The binder, a nanobody, covers a largely hydrophobic surface of an EthD domain-containing protein from Diaporthales, where a helical stretch lies beside a short loop and neighbouring strands.

Target sequence: MASTTSHVTVLYPNKEGYKFDMDYYLKKHMPLVQDKWGSFGLKQYYVTDLRGEDQPYTVTCTLVWEGGLEGFAKGVEAAGAEVMGDVSNFSSEQPLLIKGSVVGTMN

Starting nanobody: EVQLVESGGGQVETGGSLRLSCQASGSDFPSFFVAWFRQRPGKEREFVATIFQNPNFPTYGSSVKGRFTISRDNAKSTVYLQMNSLKPEDTAVYYCYAFQSSGKSWGQGTQVTVSS

Predicted starting complex, target first:
């Protein structure tokens, strides 16, 4: 049986006066996420920089979970407060989270 | 700053139920991440349950899944933890935790004691 792949996407709103420290995000926060959640099925992430455009969000990160969203739930149990609590070190804005199963890919 | 006040703790027999409340005051609520943690005697704080604001989905620690239910009432700036089928190992100080744009906040804790 092939494993079910799921995404959790984190979206940081584009609010006037926002602050987002991309260097901290890439060099501190995402390595923390990988360190804490990699063993629970987090296999890949994509950080997309949307700043400099008039778009509803400034930065997004898509977390790719092999084996479905159960891995994300276990990751939150193990280190959720630590990972989520780190957000104030790089973002003035609270993110939104969306989630779902991957139901189609190329091939 | 946001102050979080837990209430609803107390003493209950094994198999009993309690409902904990975490009420925010002094600032905007809700946070995108609101969680309950507990500290059992001689142990470090451990995760119990969380409920994300958007999208609203609860997540539970493995030791409480199926027995505890987290919910939120944004109109009252309150998050609830319904604890059923309590066991002596659930004896702990229960803390509410929330993340705000200005940082993270912990409540002062409420004691839950489950007698055998």
């Amino acid at each position: 049986m092939a494993s079910t792949t799921s995404h959790v996407t984190v979206l940081y709103p584009n609010k006037e006066g926002y602050k987002f420290d991309m260097d901290y995000y890439l060099k501190k926060h995402m390595p923390l996420v990988q360190d804490k959640w990699g063993s629970f099925g987090l296999k890949q992430y994509y950080v997309t920089d949307l700043r400099g455009e008039d778009q509803p969000y400034t930065v997004t990160c898509t977390l790719v979970w092999e084996g479905g969203l159960e891995g994300f739930a276990k990751g939150v149990e193990a280190a959720g407060a630590e990972v989520m609590g780190d957000v104030s070190n790089f973002s003035s804005e609270q993110p939104l989270l969306i989630k779902g199963s991957v139901v189609g890919t190329m091939n | 700053e946001v102050q979080l006040v837990e209430s609803g703790g107390g003493q209950v027999e094994t198999g009993g139920s309690l409902r904990l409340s975490c009420q925010a005051s002094g600032s905007d609520f809700p946070s995108f991440f609101v969680a309950w943690f507990r500290q059992r005697p001689g142990k470090e704080r451990e995760f119990v349950a969380t409920i994300f604001q958007n999208p609203n989905f609860p997540t539970y620690g493995s030791s409480v899944k199926g027995r505890f239910t987290i919910s939120r009432d944004n109109a009252k700036s309150t998050v609830y933890l319904q604890m059923n089928s309590l066991k002596p190992e659930d004896t702990a100080v229960y803390y509410c935790y929330a993340f705000q744009s200005s940082g993270k906040s912990w409540g002062q804790g409420t004691q839950v004691t489950v007698s055998s």

Residues are numbered sequentially along each chain, without an antibody scheme. All structures and binding effects are model predictions, and experiments might show otherwise. Each step alters the template, the best design so far, and its substitutions carry forward only if they improve on it.

Would the P30N, Q53N variant bind less well than the starting design? No, it is predicted to bind better, and it becomes the template. In CDR1, P30 only grazes the target's Q94, whereas N30 makes a backbone hydrogen bond to it. Position 53, in CDR2, has no lasting contact either way. The new bond may help, but neither substitution is tested alone.

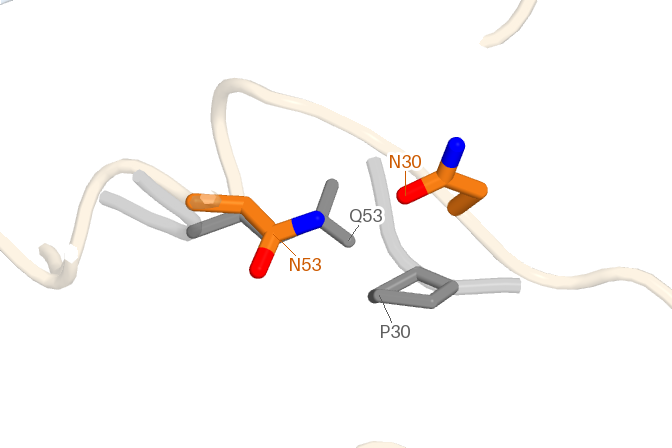
P30N and Q53N, with old side chains gray and new ones orange; target residues, blue elsewhere, are too distant to draw. These views use one predicted model apiece and draw its polar contacts as dashes; the text goes by what most predictions agree on, which may be fewer bonds.

So if I introduce D28T, F99I and S102K, does predicted binding go down? No, it rises sharply, and all three join the template. In CDR3, F99 lies against the target's G85 and S88, while I99 meets M84 and G85, a plausible hydrophobic pairing with the methionine. Positions 28 and 102 stay clear of the target, though the added net positive charge could matter too.

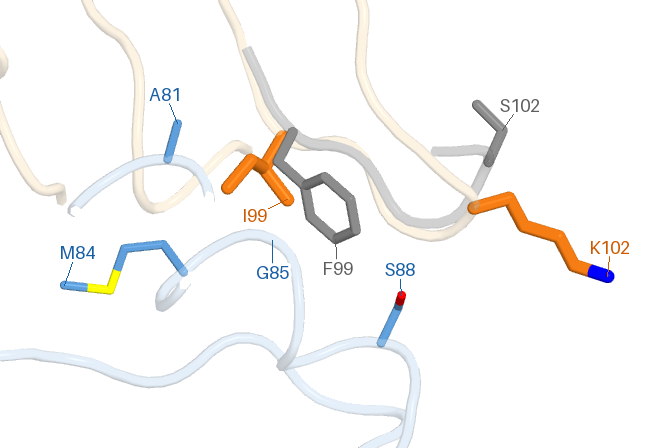
F99I and S102K with the target's A81, M84, G85 and S88.

How do N53Y and S101T alter the way the binder recognises the target? Predicted recognition worsens. Y53 remains out of contact. In CDR3, T101 brushes the target's S88 and Q94 as serine does, and S92 as well. These faint contacts leave the decline unexplained.

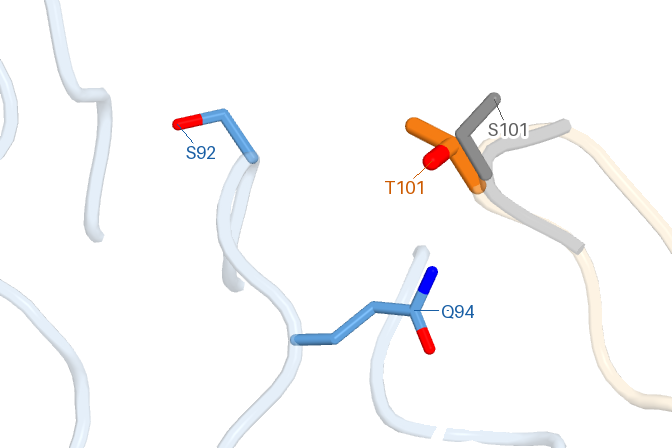
S101T with the target's S92 and Q94.

Would the S31K, N53D, N54S variant bind less well than the template? Yes, far less well in the model. K31 turns a faint contact with the target's Q94 into a backbone hydrogen bond, but the binder's N30 loses its own. D53 and S54 only skim the target's strand around L96. No single cause stands out.

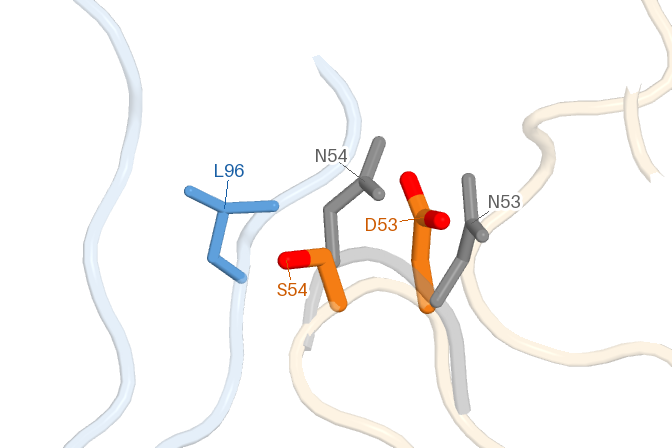
N54S and N53D with the target's L96.

If I introduce N54M and F57S, does predicted binding drop? Yes, steeply. The ring of F57, in CDR2, rests against the target's V8, F72, L97 and K99, while serine offers just a hydrogen bond to K99. M54 adds only a light touch on the target's L97. Lost hydrophobic burial is the likely cost.

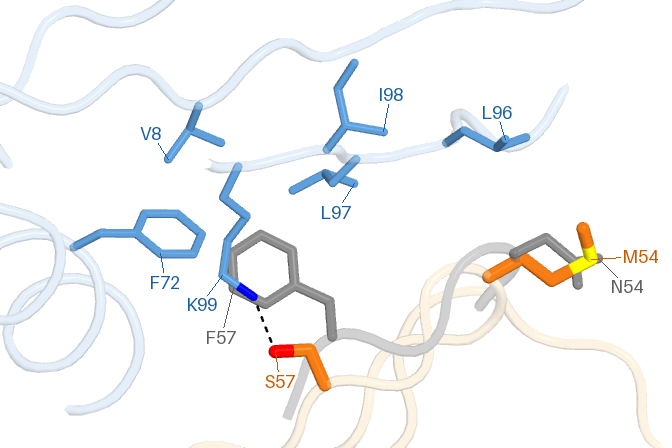
F57S and N54M with the target's V8, F72, L96, L97, I98 and K99.

How does F32I alter recognition? It is predicted to become much worse. F32, in CDR1, nestles among the target's M84, V87, Q94, P95 and L97, and its backbone bonds to Q94. Isoleucine keeps none of this, and the binder's N30 also lets go of Q94. Hydrophobicity alone seems insufficient here.

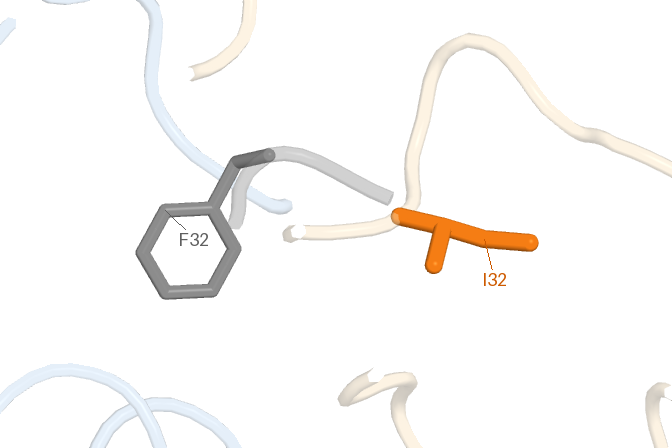
F32I, with the old binder laid onto the new pose and no target residue near enough to draw.

Would the S31P variant bind less well? Yes, according to the prediction. Both residues sit lightly against the target's Q94, but the neighbouring F32 loses its backbone hydrogen bond there. Proline restricts the backbone and may hold CDR1 in a less suitable shape.

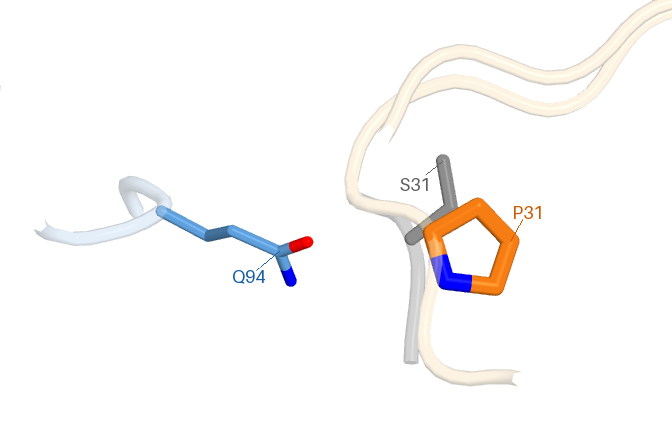
S31P with the target's Q94.

So if I introduce F32L, does predicted binding go down? Yes, a long way. Like isoleucine, leucine gives up the whole patch around the target's M84 and P95, and the hydrogen bonds from binder positions 30 and 32 to Q94 vanish. The site appears to need an aromatic ring's reach and flat face.

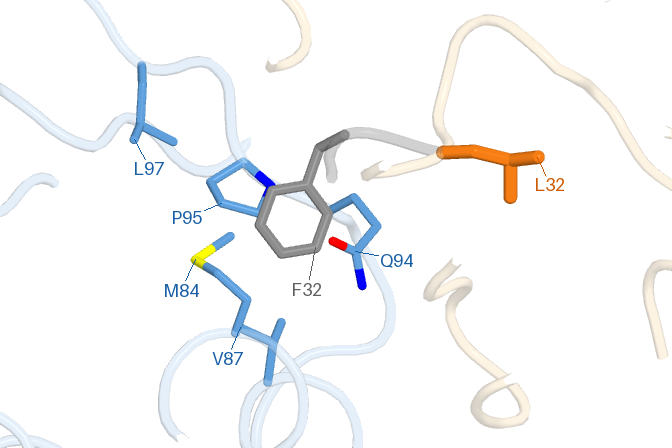
F32L with the target's M84, V87, Q94, P95 and L97.

How does F57D change recognition? Modelled recognition worsens. Aspartate forms a salt bridge with the target's K99 but abandons V8, F72 and L97. The charge pair apparently cannot repay the loss of hydrophobic contact.

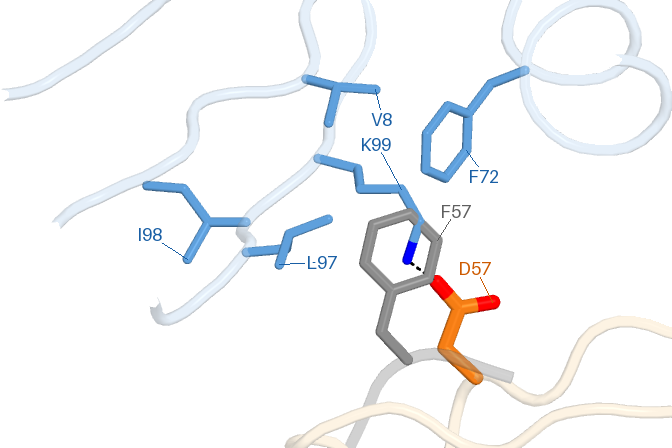
F57D with the target's V8, F72, L97, I98 and K99.

Would the Y97L variant bind less well than the template? Yes, weaker binding is expected. Y97, in CDR3, leans on the target's A81, which leucine scarcely reaches. The binder's I99 picks up contact with A81, seemingly without replacing what the longer tyrosine provides.

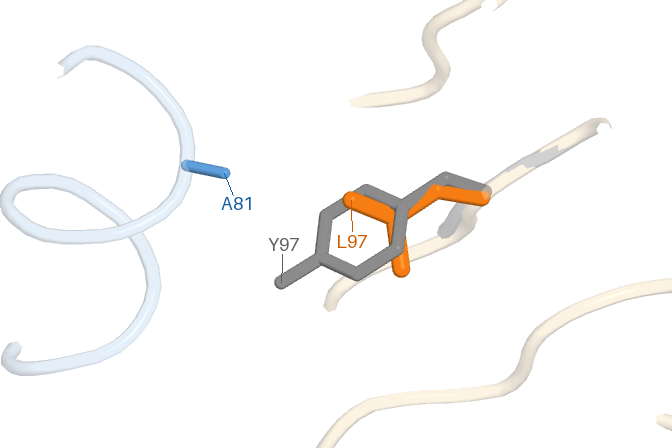
Y97L with the target's A81.

If I introduce I99L, does predicted binding fall? No, it holds about steady, and the template keeps isoleucine. Both isomers sit against the target's M84 and G85, suggesting that either shape fits. The binder's N30 loses its bond to the target's Q94, so that bond may be dispensable.

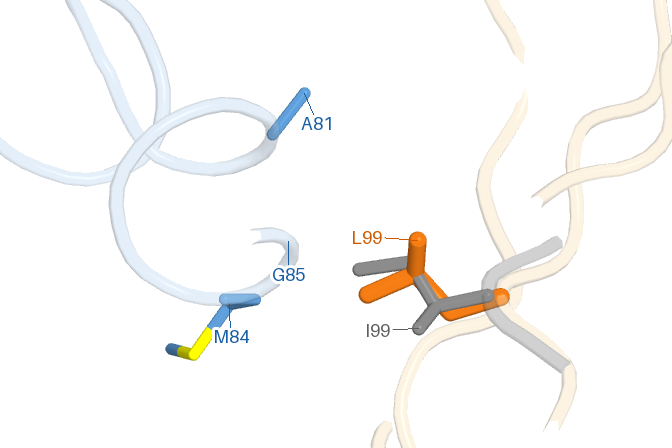
I99L with the target's A81, M84 and G85.

How do S31L and F52Y alter recognition? The model has it worsening greatly. L31, like serine, only brushes the target's Q94. In CDR2, Y52 keeps the target's M84 and L97 but loses F72, and the binder's P55 and F57 shed contacts too. A hydroxyl may suit this oily site poorly, although L31 could share the blame.

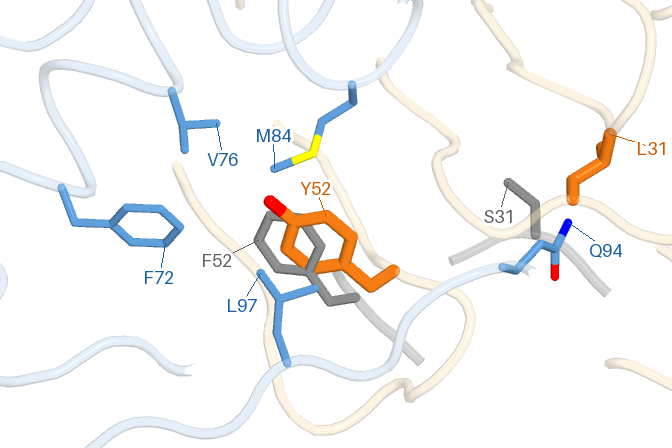
F52Y and S31L with the target's F72, V76, M84, Q94 and L97.

Would the F57K, T59R variant bind less well? Yes, far less well by prediction. R59, in CDR2, forms salt bridges with the target's E70 and E77 and keeps A73, but gives up the threonine's contact with V76. K57 leaves the target altogether, perhaps repelled by its K99. Again, new charge pairs fail to rescue a design lacking F57.

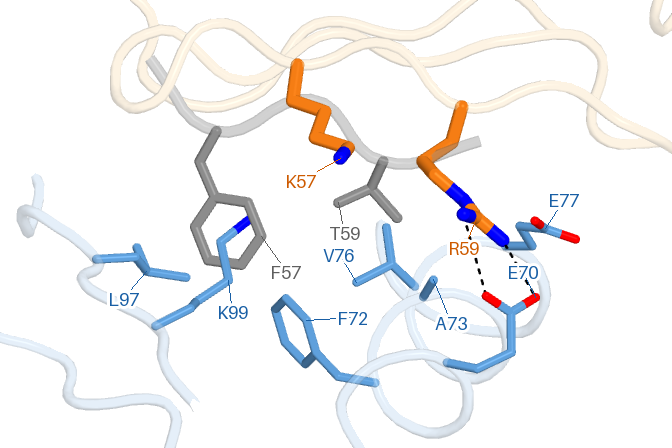
T59R and F57K with the target's E70, F72, A73, V76, E77, L97 and K99.

So if I introduce S101G, does predicted binding go down? No, it goes up, and this becomes the template. Glycine stays as lightly in touch with the target's S88 and Q94 as serine. The binder's K102 now settles against S88, while its I99 leaves G85. A more flexible backbone may let CDR3 seat itself better.

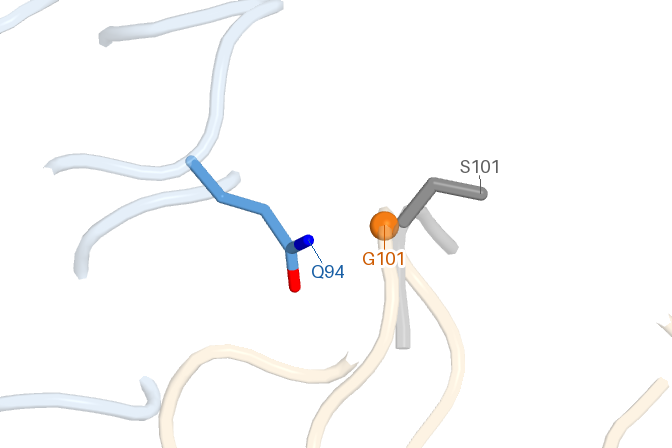
S101G with the target's Q94.

How does F33L affect recognition? Predicted recognition deteriorates badly. F33, in CDR1, covers the target's G80, A81 and M84, whereas leucine meets V76. The binder shifts, and its N30 and F32 lose their hydrogen bonds to the target's Q94. Small glycine and alanine leave a flat stretch of helix, where a ring probably steadies the whole pose.

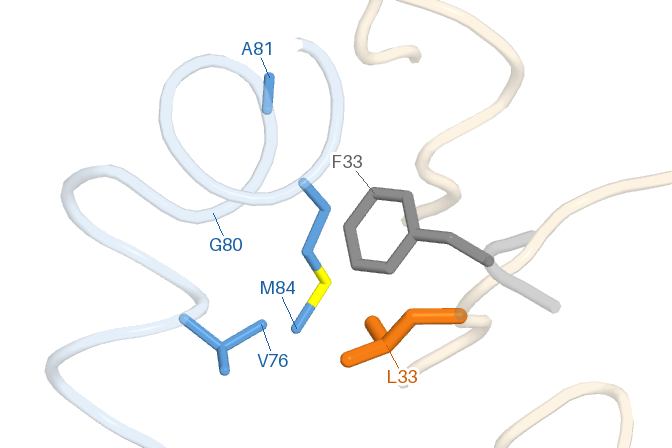
F33L with the target's V76, G80, A81 and M84.

Would the F32Y, T59F variant bind less well? Yes, the model expects so. Y32 preserves the ring's contacts, trading the backbone bond to the target's Q94 for a hydrogen bond to the backbone of M84. F59 keeps the target's A73 but swaps V76 for F72 and K99, while the binder's F52, P55 and F57 each lose contact area. Crowding in CDR2 is plausible, but the two effects cannot be separated.

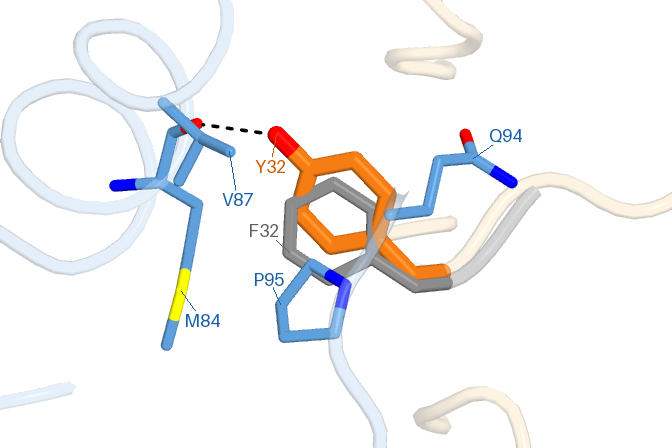
F32Y with the target's M84, V87, Q94 and P95.

If I introduce T50A and F52V, does predicted binding drop? Yes, heavily. Position 50 only skims the target's V76 either way. V52 retains the target's L97 but loses F72 and M84, and the binder's F57 slips off V8 and L97. Valine is probably too short to fill the space between helix and strand.

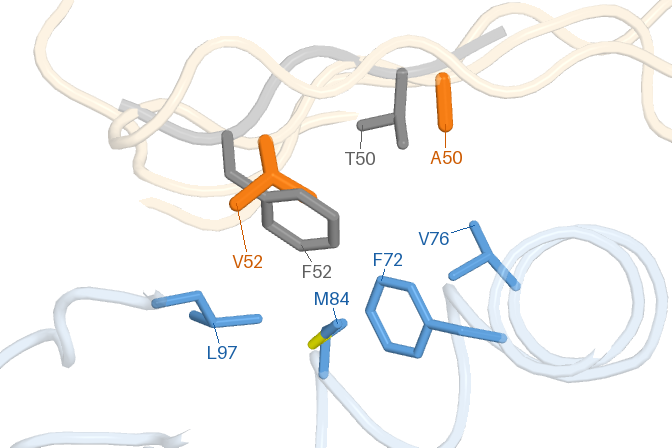
F52V and T50A with the target's F72, V76, M84 and L97.

How do P55G, F57Y and G101S alter recognition? It is predicted to suffer greatly. G55 loses the proline's contact with the target's I98, and Y57 keeps K99 but leaves V8, F72 and L97. With serine back at 101, the binder's K102 parts from the target's S88. Each change may contribute.

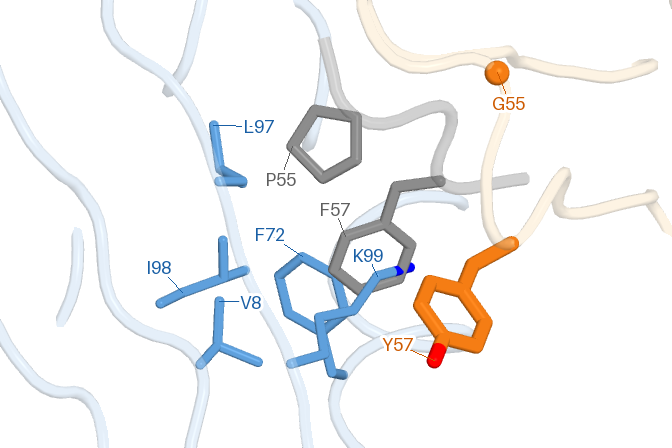
F57Y and P55G with the target's V8, F72, L97, I98 and K99.

The best design overall carries D28T, P30N, Q53N, F99I, S101G and S102K. It is predicted to bind far better than the start, with a confidently modelled interface.

Final sequence: EVQLVESGGGQVETGGSLRLSCQASGSTFNSFFVAWFRQRPGKEREFVATIFNNPNFPTYGSSVKGRFTISRDNAKSTVYLQMNSLKPEDTAVYYCYAIQGKGKSWGQGTQVTVSS

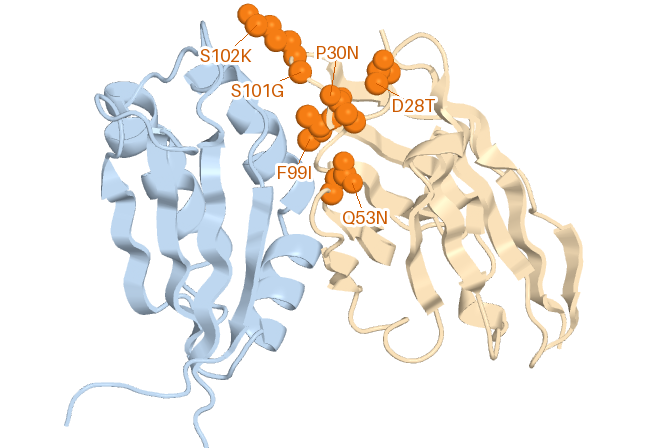
The final complex, with the target pale blue, the binder pale orange and side chains that differ from the start as orange spheres.

What does this target want from a binder? The predictions favor a core of phenylalanines: F32 against the target's M84, V87 and P95, F33 over its G80 and A81, F52 between its F72, M84 and L97, and F57 against its V8, F72, L97 and K99. The case is clearest at 32, 33 and 57, where single substitutions isolate the effect.

Around that core, they favor tyrosine at binder position 97, isoleucine or leucine at 99, glycine at 101, and a CDR1 backbone able to bond with the target's Q94. They argue against proline at 31, against replacing the core rings with aliphatic side chains, and against trading hydrophobic contact for salt bridges. Tyrosine in place of a core phenylalanine also fares poorly, though it is only tried alongside other substitutions.